# Editing a nanobody against a PqqD family protein

The target is a PqqD family protein from Chloroflexota.

Target sequence: MELNKYPAPHNQVATRIVDGSAVIVLADSGEVMVLNAVGTRIWQLTDGIRTVQEIIESIQREYAVAPEQAHNDVAELLQKLMDSNALVLREQPIPSPIK

Starting nanobody, numbered sequentially along the chain: QVQLVESGGGLVQAGDSLRLSCAASGRTISGRDVAWFRQAPGKEREFVAAIDGDDGSTYYADSVRGRFTISKDNAKNTVNLRMNSLKSEDTAIYYCAAPTPQIRRRPGSPRAYDYWGQGTQVTVSS

Here is the predicted structure of the unmutated complex.
């Protein structure tokens, strides 16, 4: 997992937060993923503006876990989301649109 | 990433016992659900047994309840399936499987599991 890339939701996904859990629907396959509390927070930080490293650091601080645990848990979820075509890694942050 | 490797399969006679082992590497399986599935030729992969990563609760398919026992050895980073009173109907490739922990899915469905071993063959002759 490249730490300096910018994870962002794939354009096929629709997301709702239901009772604190992200529900991700993949339009192309019809697959539905429901995330637990930690997974939901990781998904919310997946905004195309933060790097993978910045997401890991946020999880480490918010959950007071060891750096290795935060890295491994974030990387595992992000890799699964990419493999499912729910997430893309961008080379550049999402630019601010012309305002 | 967790990698899973099954071992302990083989050819046995009906009534025999066999122990399958699932060795995990890359990540600890402590706190992670693990399941065994099996697939006979021409059939869908079916649930056999699972162990809950949080409280250690065990779940069994009706066809194996009372004969099979799933257990976890966190020190060895393994999950075992002890199979007693084997029947010809138990002949299959046996797979261990683990989920991505942050994703909630139904534990009896193969879709709940993202990491699979390559399988180990169990053949029960009559």
């Amino acid at each position: 997992m490249e730490l300096n890339k910018y994870p962002a939701p794939h354009n096929q996904v629709a997301t709702r937060i239901v009772d604190g859990s992200a529900v991700i629907v993949l339009a192309d396959s019809g697959e539905v993923m429901v995330l637990n509390a930690v997974g939901t927070r990781i998904w919310q930080l997946t905004d195309g503006i933060r790097t993978v490293q910045e997401i890991i650091e946020s999880i480490q601080r918010e959950y007071a876990v060891a750096p290795e645990q935060a890295h491994n848990d974030v990387a595992e979820l992000l890799q699964k989301l990419m493999d499912s075509n729910a997430l893309v890694l961008r080379e550049q942050p999402i630019p601010s649109p012309i305002k | 990433q967790v990698q899973l490797v099954e071992s302990g399969g083989g050819l046995v006679q009906a009534g025999d016992s066999l122990r399958l082992s699932c060795a995990a590497s890359g990540r600890t399986i402590s706190g992670r659900d693990v399941a065994w599935f099996r697939q006979a030729p021409g059939k869908e992969r079916e649930f056999v047994a699972a162990i809950d990563g949080d409280d250690g609760s065990t779940y069994y398919a009706d066809s194996v309840r009372g004969r099979f026992t799933i257990s976890k050895d966190n020190a060895k980073n393994t999950v075992n399936l002890r199979m007693n009173s084997l029947k010809s109907e138990d002949t299959a490739i046996y797979y261990c499987a683990a989920p991505t922990p942050q994703i909630r899915r139904r534990p009896g469905s193969p879709r709940a599991y993202d990491y699979w071993g390559q399988g180990t063959q169990v053949t029960v002759s009559s």

Every structure and binding outcome here is predicted, and none is measured.

## Design 1: P99S

The binder's P99, in CDR3, only grazes target E76. The P99S variant is predicted to outperform the starting design and becomes the incumbent, the basis for further edits. S99 makes no lasting contact, but binder D54 and Q102 gain hydrogen bonds to target N36, while R27 loses its bonds to target N72 and E76. Removing proline may let the loop settle differently.

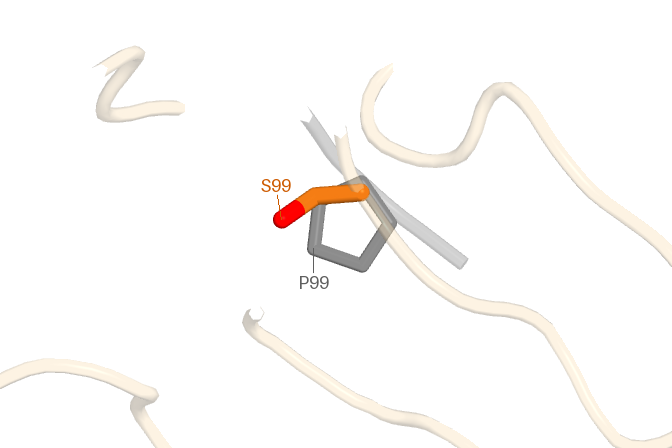
P99S, with the old side chain gray and the new one orange; target residues, otherwise blue, are too distant to appear. Dashes in these pictures mark polar contacts in a single prediction; the text goes by what most predictions agree on, which may be fewer bonds.

## Design 2: R32S, R111G, Y115G

Target E76 forms a salt bridge with R32 in CDR1 and a hydrogen bond with Y115 in CDR3; binder R111 has no steady partner. Together the edits strongly disfavor predicted binding. No reliable pose emerges, plausibly because E76 loses both partners.

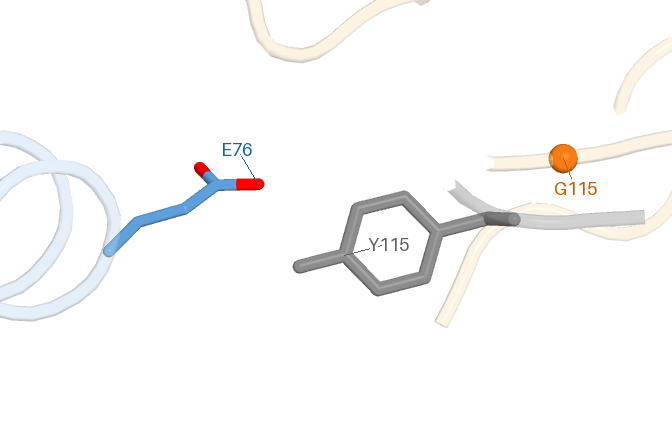
Y115G beside target E76.

## Design 3: R105H, R111I

In CDR3, R105 lies near the like-charged target K80, and R111 makes no lasting contact. For predicted binding the pair is neutral, and the incumbent stays. Neither new residue engages the target, suggesting that these arginines matter little in this pose.

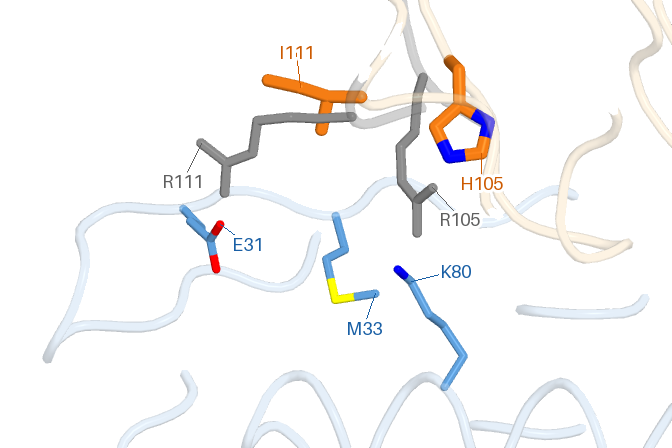
R105H and R111I with target E31, M33 and K80.

## Design 4: Q102W

Q102 in CDR3 hydrogen-bonds to target N36 and rests against V38, G39 and L77. With Q102W, predicted affinity falls. Tryptophan keeps the backbone pairing and reaches target I42, D73 and V74, but the additional bond to N36 disappears, and binder I103 and D114 no longer lie against target K80. Its bulk may displace its neighbors.

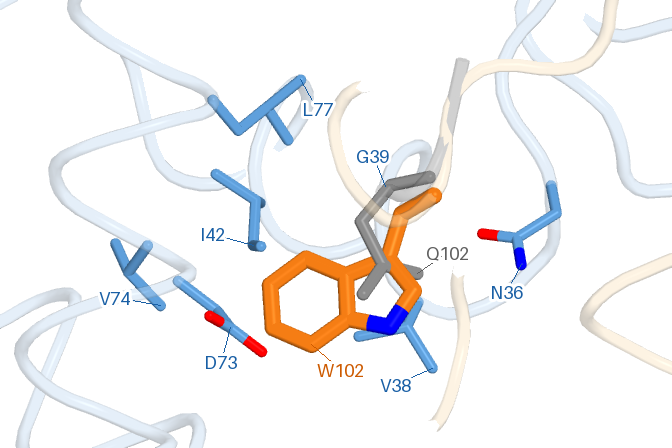
Q102W among target N36, I42, D73, V74 and L77.

## Design 5: R105P, Y115V

These CDR3 edits replace the arginine near target K80 and the tyrosine bonded to target E76. The variant is predicted to underperform the incumbent by far. Neither replacement touches the target steadily, although binder R104 gains a hydrogen bond to target S21. Losing the tyrosine or constraining the loop with proline could be responsible.

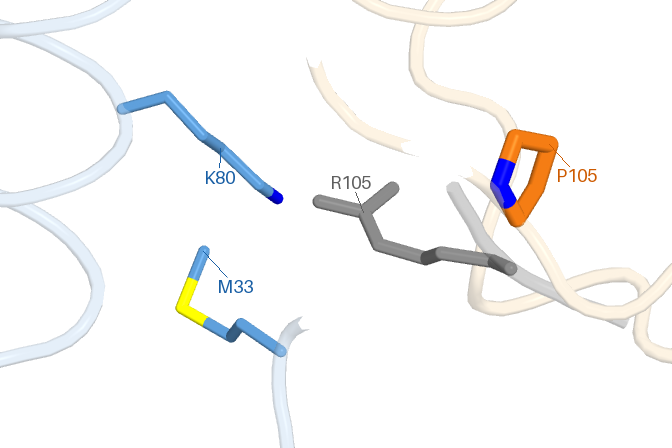
R105P with target M33 and K80.

## Design 6: P101F, Q102I

In CDR3, P101 leans on target E76, while Q102 pairs with target N36 and touches V38, G39 and L77. The edits favor predicted binding, and this design becomes the incumbent.

The pose shifts, and the loop slips by one residue. F101 takes over the backbone pairing with target N36 and lies against V38, G39, D73 and L77. I102 occupies the patch of target M33, L35, L77 and K80 formerly held by binder I103, which now pairs with the backbone of target V34. CDR1 also gains contacts with target V65, N72 and E76. Adjacent hydrophobic side chains probably suit this largely nonpolar surface, though neither edit can be credited alone.

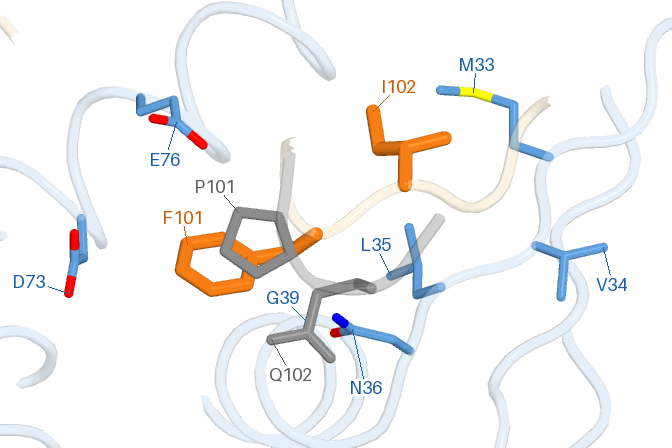
P101F and Q102I near target M33, L35, N36 and D73, with the old binder laid onto the new pose.

## Design 7: I102N, I103L, Y115K

Binder I102 covers the patch around target L35, I103 pairs with target V34, and Y115 bonds to target E76. For predicted binding, these edits are highly detrimental. The binder cannot be placed reliably. Polar asparagine on a nonpolar patch and the missing tyrosine are both plausible causes.

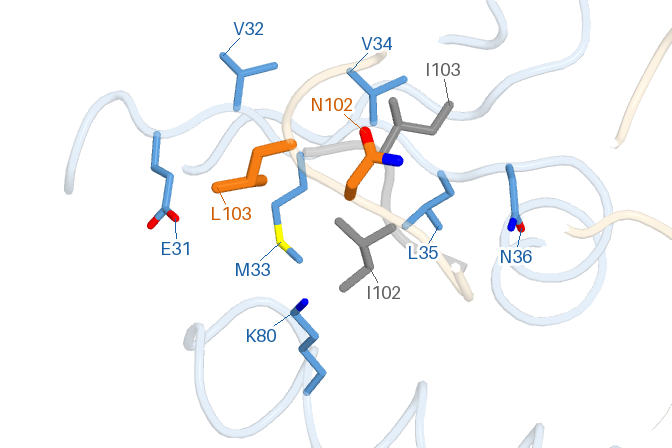
I102N and I103L with target M33, V34, L35 and K80.

## Design 8: R27T, D54L

R27 in CDR1 touches target N72 and forms a salt bridge with E76; D54 in CDR2 touches target N36 and bonds to the backbone of A37. With both replaced, predicted affinity falls sharply. T27 merely brushes target Q69 and D73, L54 meets target V34, and binder T28 loses a hydrogen bond to target D73. The new packing apparently cannot replace the polar bonds.

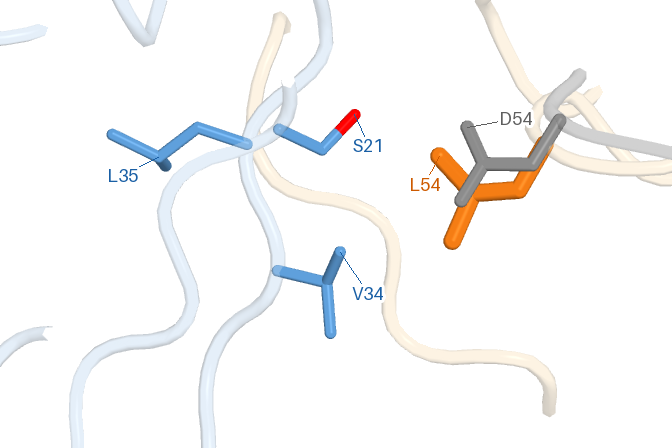
D54L near target S21, V34 and L35, with the old binder laid onto the new pose.

## Design 9: G31A

G31 in CDR1 bonds through its backbone to target N36. The G31A variant's predicted binding parallels that of the incumbent, which is retained. Alanine preserves the bond, which needs no side chain, and adds a contact with target V38 that seems to contribute little.

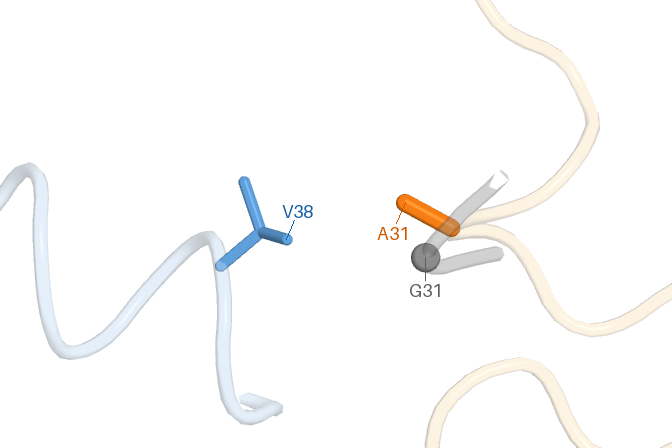
G31A beside target V38.

## Design 10: G31Y, I103L

Binder G31 and I103 make backbone bonds to target N36 and V34, respectively. The edits have a neutral influence on predicted binding and are not kept. Both bonds survive, and Y31 adds contacts with target V38 and Y63 and a hydrogen bond to D73, while binder T28 loses touch with target Q69. The contacts do not explain the lack of gain.

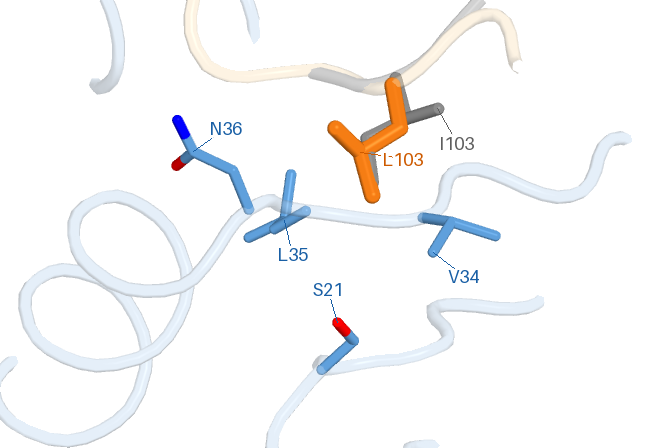
I103L with target S21, V34, L35 and N36.

## Design 11: D54Y

Binder D54 sits against target N36 and A37, hydrogen-bonding to the latter's backbone. For predicted binding, D54Y is highly detrimental. Tyrosine still touches A37 but loses the bond, and binder I102 parts from target K80. A37 begins a helix, where an exposed backbone amide probably favors a small, negatively charged acceptor.

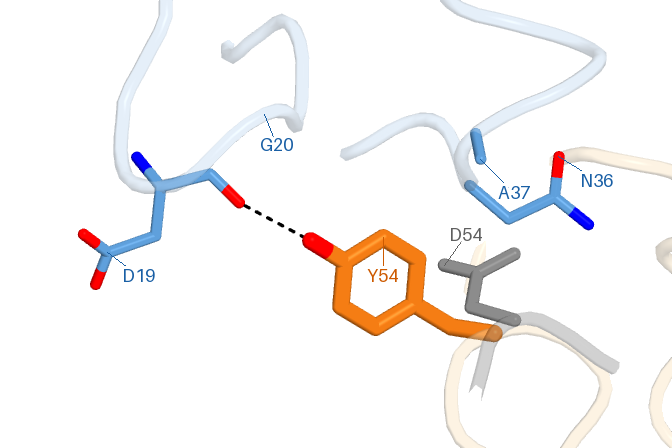
D54Y with target D19, G20, N36 and A37.

## Design 12: R27Y, T100S, F101L

Binder R27 forms a salt bridge with target E76, T100 touches target E76 and K80, and F101 lies between target V38 and L77. With these edits, predicted affinity drops steeply. L101 keeps the same partners, but S100 retains only K80, Y27 disengages, and binder T28 loses contacts with target V65 and D73. A loosened CDR1 is a likely contributor.

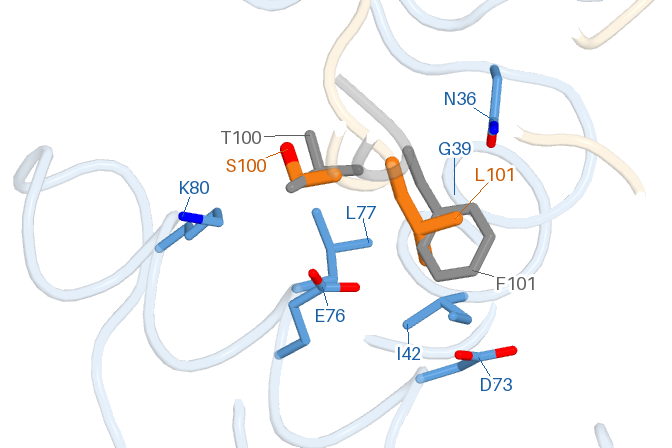
F101L and T100S with target N36, D73, E76, L77 and K80.

## Design 13: T100R

T100 in CDR3 rests against target E76 and K80. The T100R variant is predicted to fall far short of the incumbent. No dependable pose results. Arginine may be too long for this site, and K80 may repel it despite the nearby glutamate.

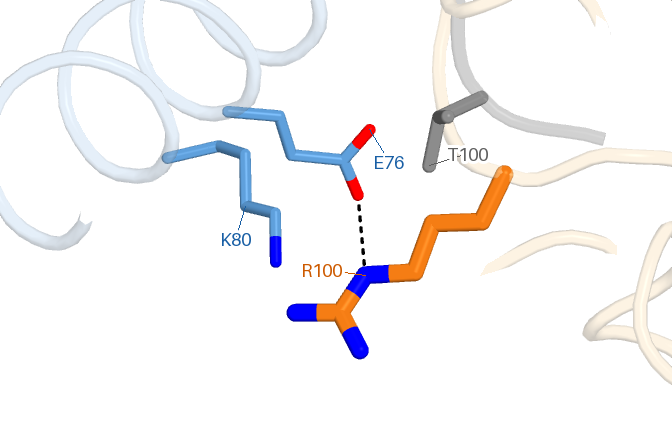
T100R with target E76 and K80.

## Design 14: T28I, R32S, Y115P

T28 in CDR1 touches target V65 and Q69 and hydrogen-bonds to D73. Binder R32 forms salt bridges with target D73 and E76, and binder Y115 also holds E76. The edits strongly disfavor predicted binding. The pose becomes uncertain, probably because this acidic helix face loses several polar partners together.

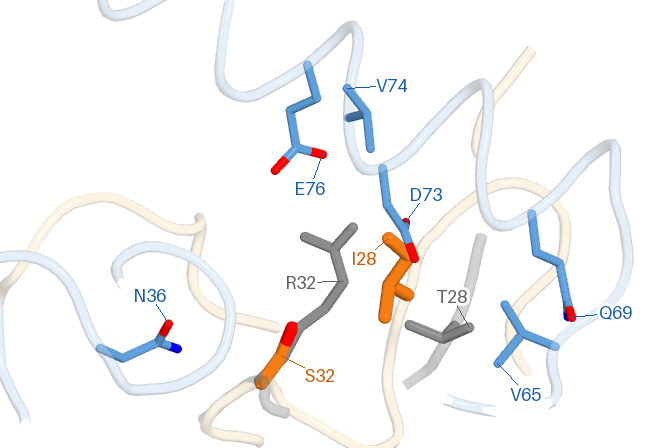
T28I and R32S near target V65, Q69, D73 and E76, with the variant laid onto the earlier pose.

## Design 15: R32Y, T100Y, I103F

Binder R32 pairs with target D73 and E76, T100 touches target E76 and K80, and I103 runs along target V34 to N36. For predicted binding, the aromatic replacements are highly detrimental. No convincing complex forms, which could reflect lost charge pairing, crowding or both.

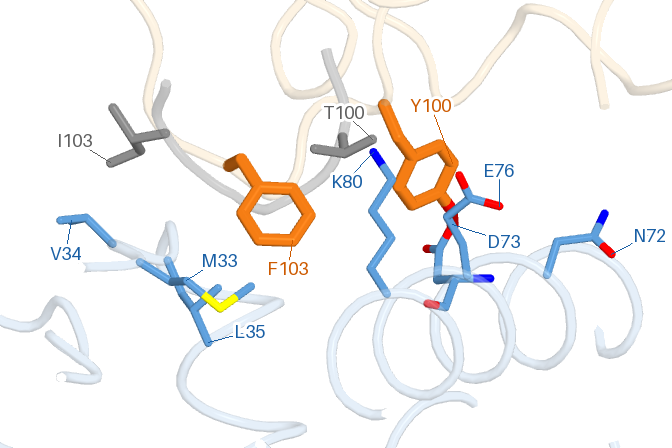
I103F and T100Y with target V34, L35, E76 and K80.

## Design 16: I29L, I103A, R106L

Binder I103 pairs with target V34 and lies against V34, L35 and N36; I29 in CDR1 and R106 in CDR3 have no steady target partners. With these edits, predicted affinity rises, giving a new incumbent. A103 keeps the backbone bond and the N36 contact, while neither leucine engages the target. A large side chain thus seems dispensable at 103, but the contacts do not explain the gain.

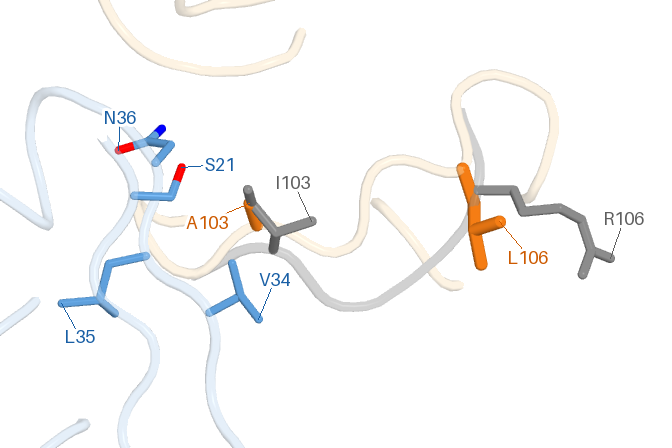
I103A and R106L with target S21, V34, L35 and N36.

## Design 17: R27T, R32K, F101W

Binder R27 and R32 both pair with target E76, R32 also with D73, and F101 sits against target G39 and L77. The variant is predicted to underperform the incumbent by a wide margin. Its placement is unresolved. Threonine removes a charge, lysine may not reproduce arginine's geometry, and tryptophan may overfill its site.

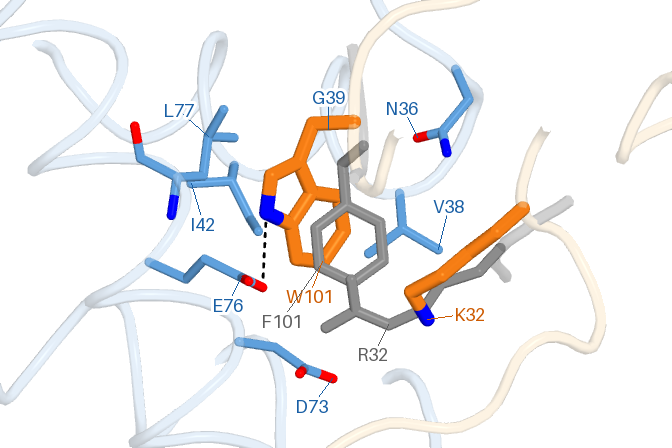
F101W and R32K with target G39, D73, E76 and L77.

## Design 18: G26S, D54Q, F101L

G26 in CDR1 makes a backbone bond to target N72, while binder D54 and F101 bond to target A37 and N36, respectively. Together the edits strongly disfavor predicted binding. Without a trustworthy pose the cause is unclear, although losing the aspartate would fit the other results at position 54.

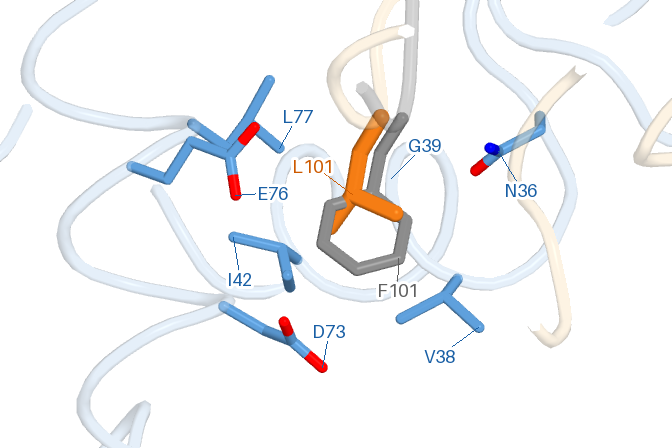
F101L among target N36, V38, G39, D73 and L77.

## Design 19: R32Y, R105H

Binder R32 bridges target D73 and E76, and R105 now hydrogen-bonds to target S21. For predicted binding, the pair is highly detrimental. No reliable arrangement is found. Lost salt bridges are the likelier cause, but R105H was tolerated only before the pose shifted and may also contribute.

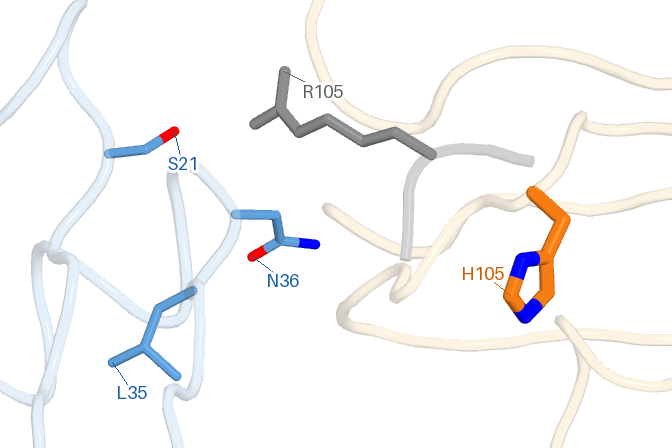
R105H near target S21, L35 and N36, with the variant laid onto the earlier pose.

## The resulting binder

Design 16 is the best overall, carrying I29L, P99S, P101F, Q102I, I103A and R106L. It is predicted to bind far better than the starting design, with a confidently modelled interface.

Final sequence: QVQLVESGGGLVQAGDSLRLSCAASGRTLSGRDVAWFRQAPGKEREFVAAIDGDDGSTYYADSVRGRFTISKDNAKNTVNLRMNSLKSEDTAIYYCAASTFIARRLPGSPRAYDYWGQGTQVTVSS

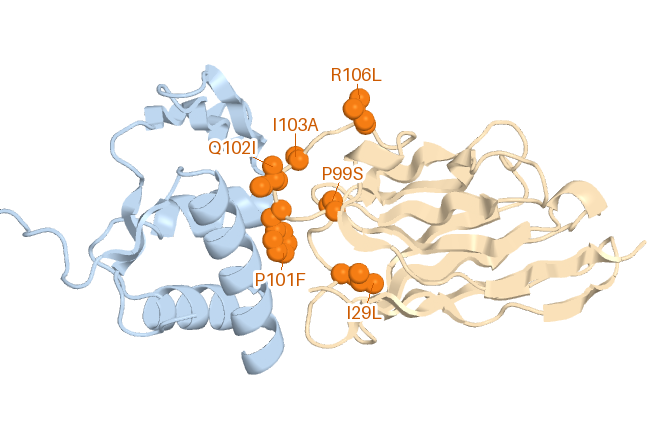
The final complex, with the target pale blue, the binder pale orange and the side chains changed from the start as orange spheres.

## What this target wants

The predictions favor a CDR3 whose backbone pairs with target V34 and N36, with hydrophobic F101 and I102 covering the surface around target M33, L35, V38 and L77. Binder positions 31 and 103 bond through their backbones and tolerate several side-chain sizes, with no evident reward for bulk.

Around this core, they favor polar partners: binder R27, T28, R32 and Y115 for the acidic target D73 and E76, and binder D54 for the backbone of target A37. Binder position 100 appears to suit a compact residue such as threonine.

The clearest edits to avoid are D54Y and T100R, each strongly disfavored alone. Every design replacing binder R27, R32 or Y115 also fares far worse in prediction, though always alongside other edits. Added contacts alone are a poor guide, and the predictions favor keeping this polar network intact.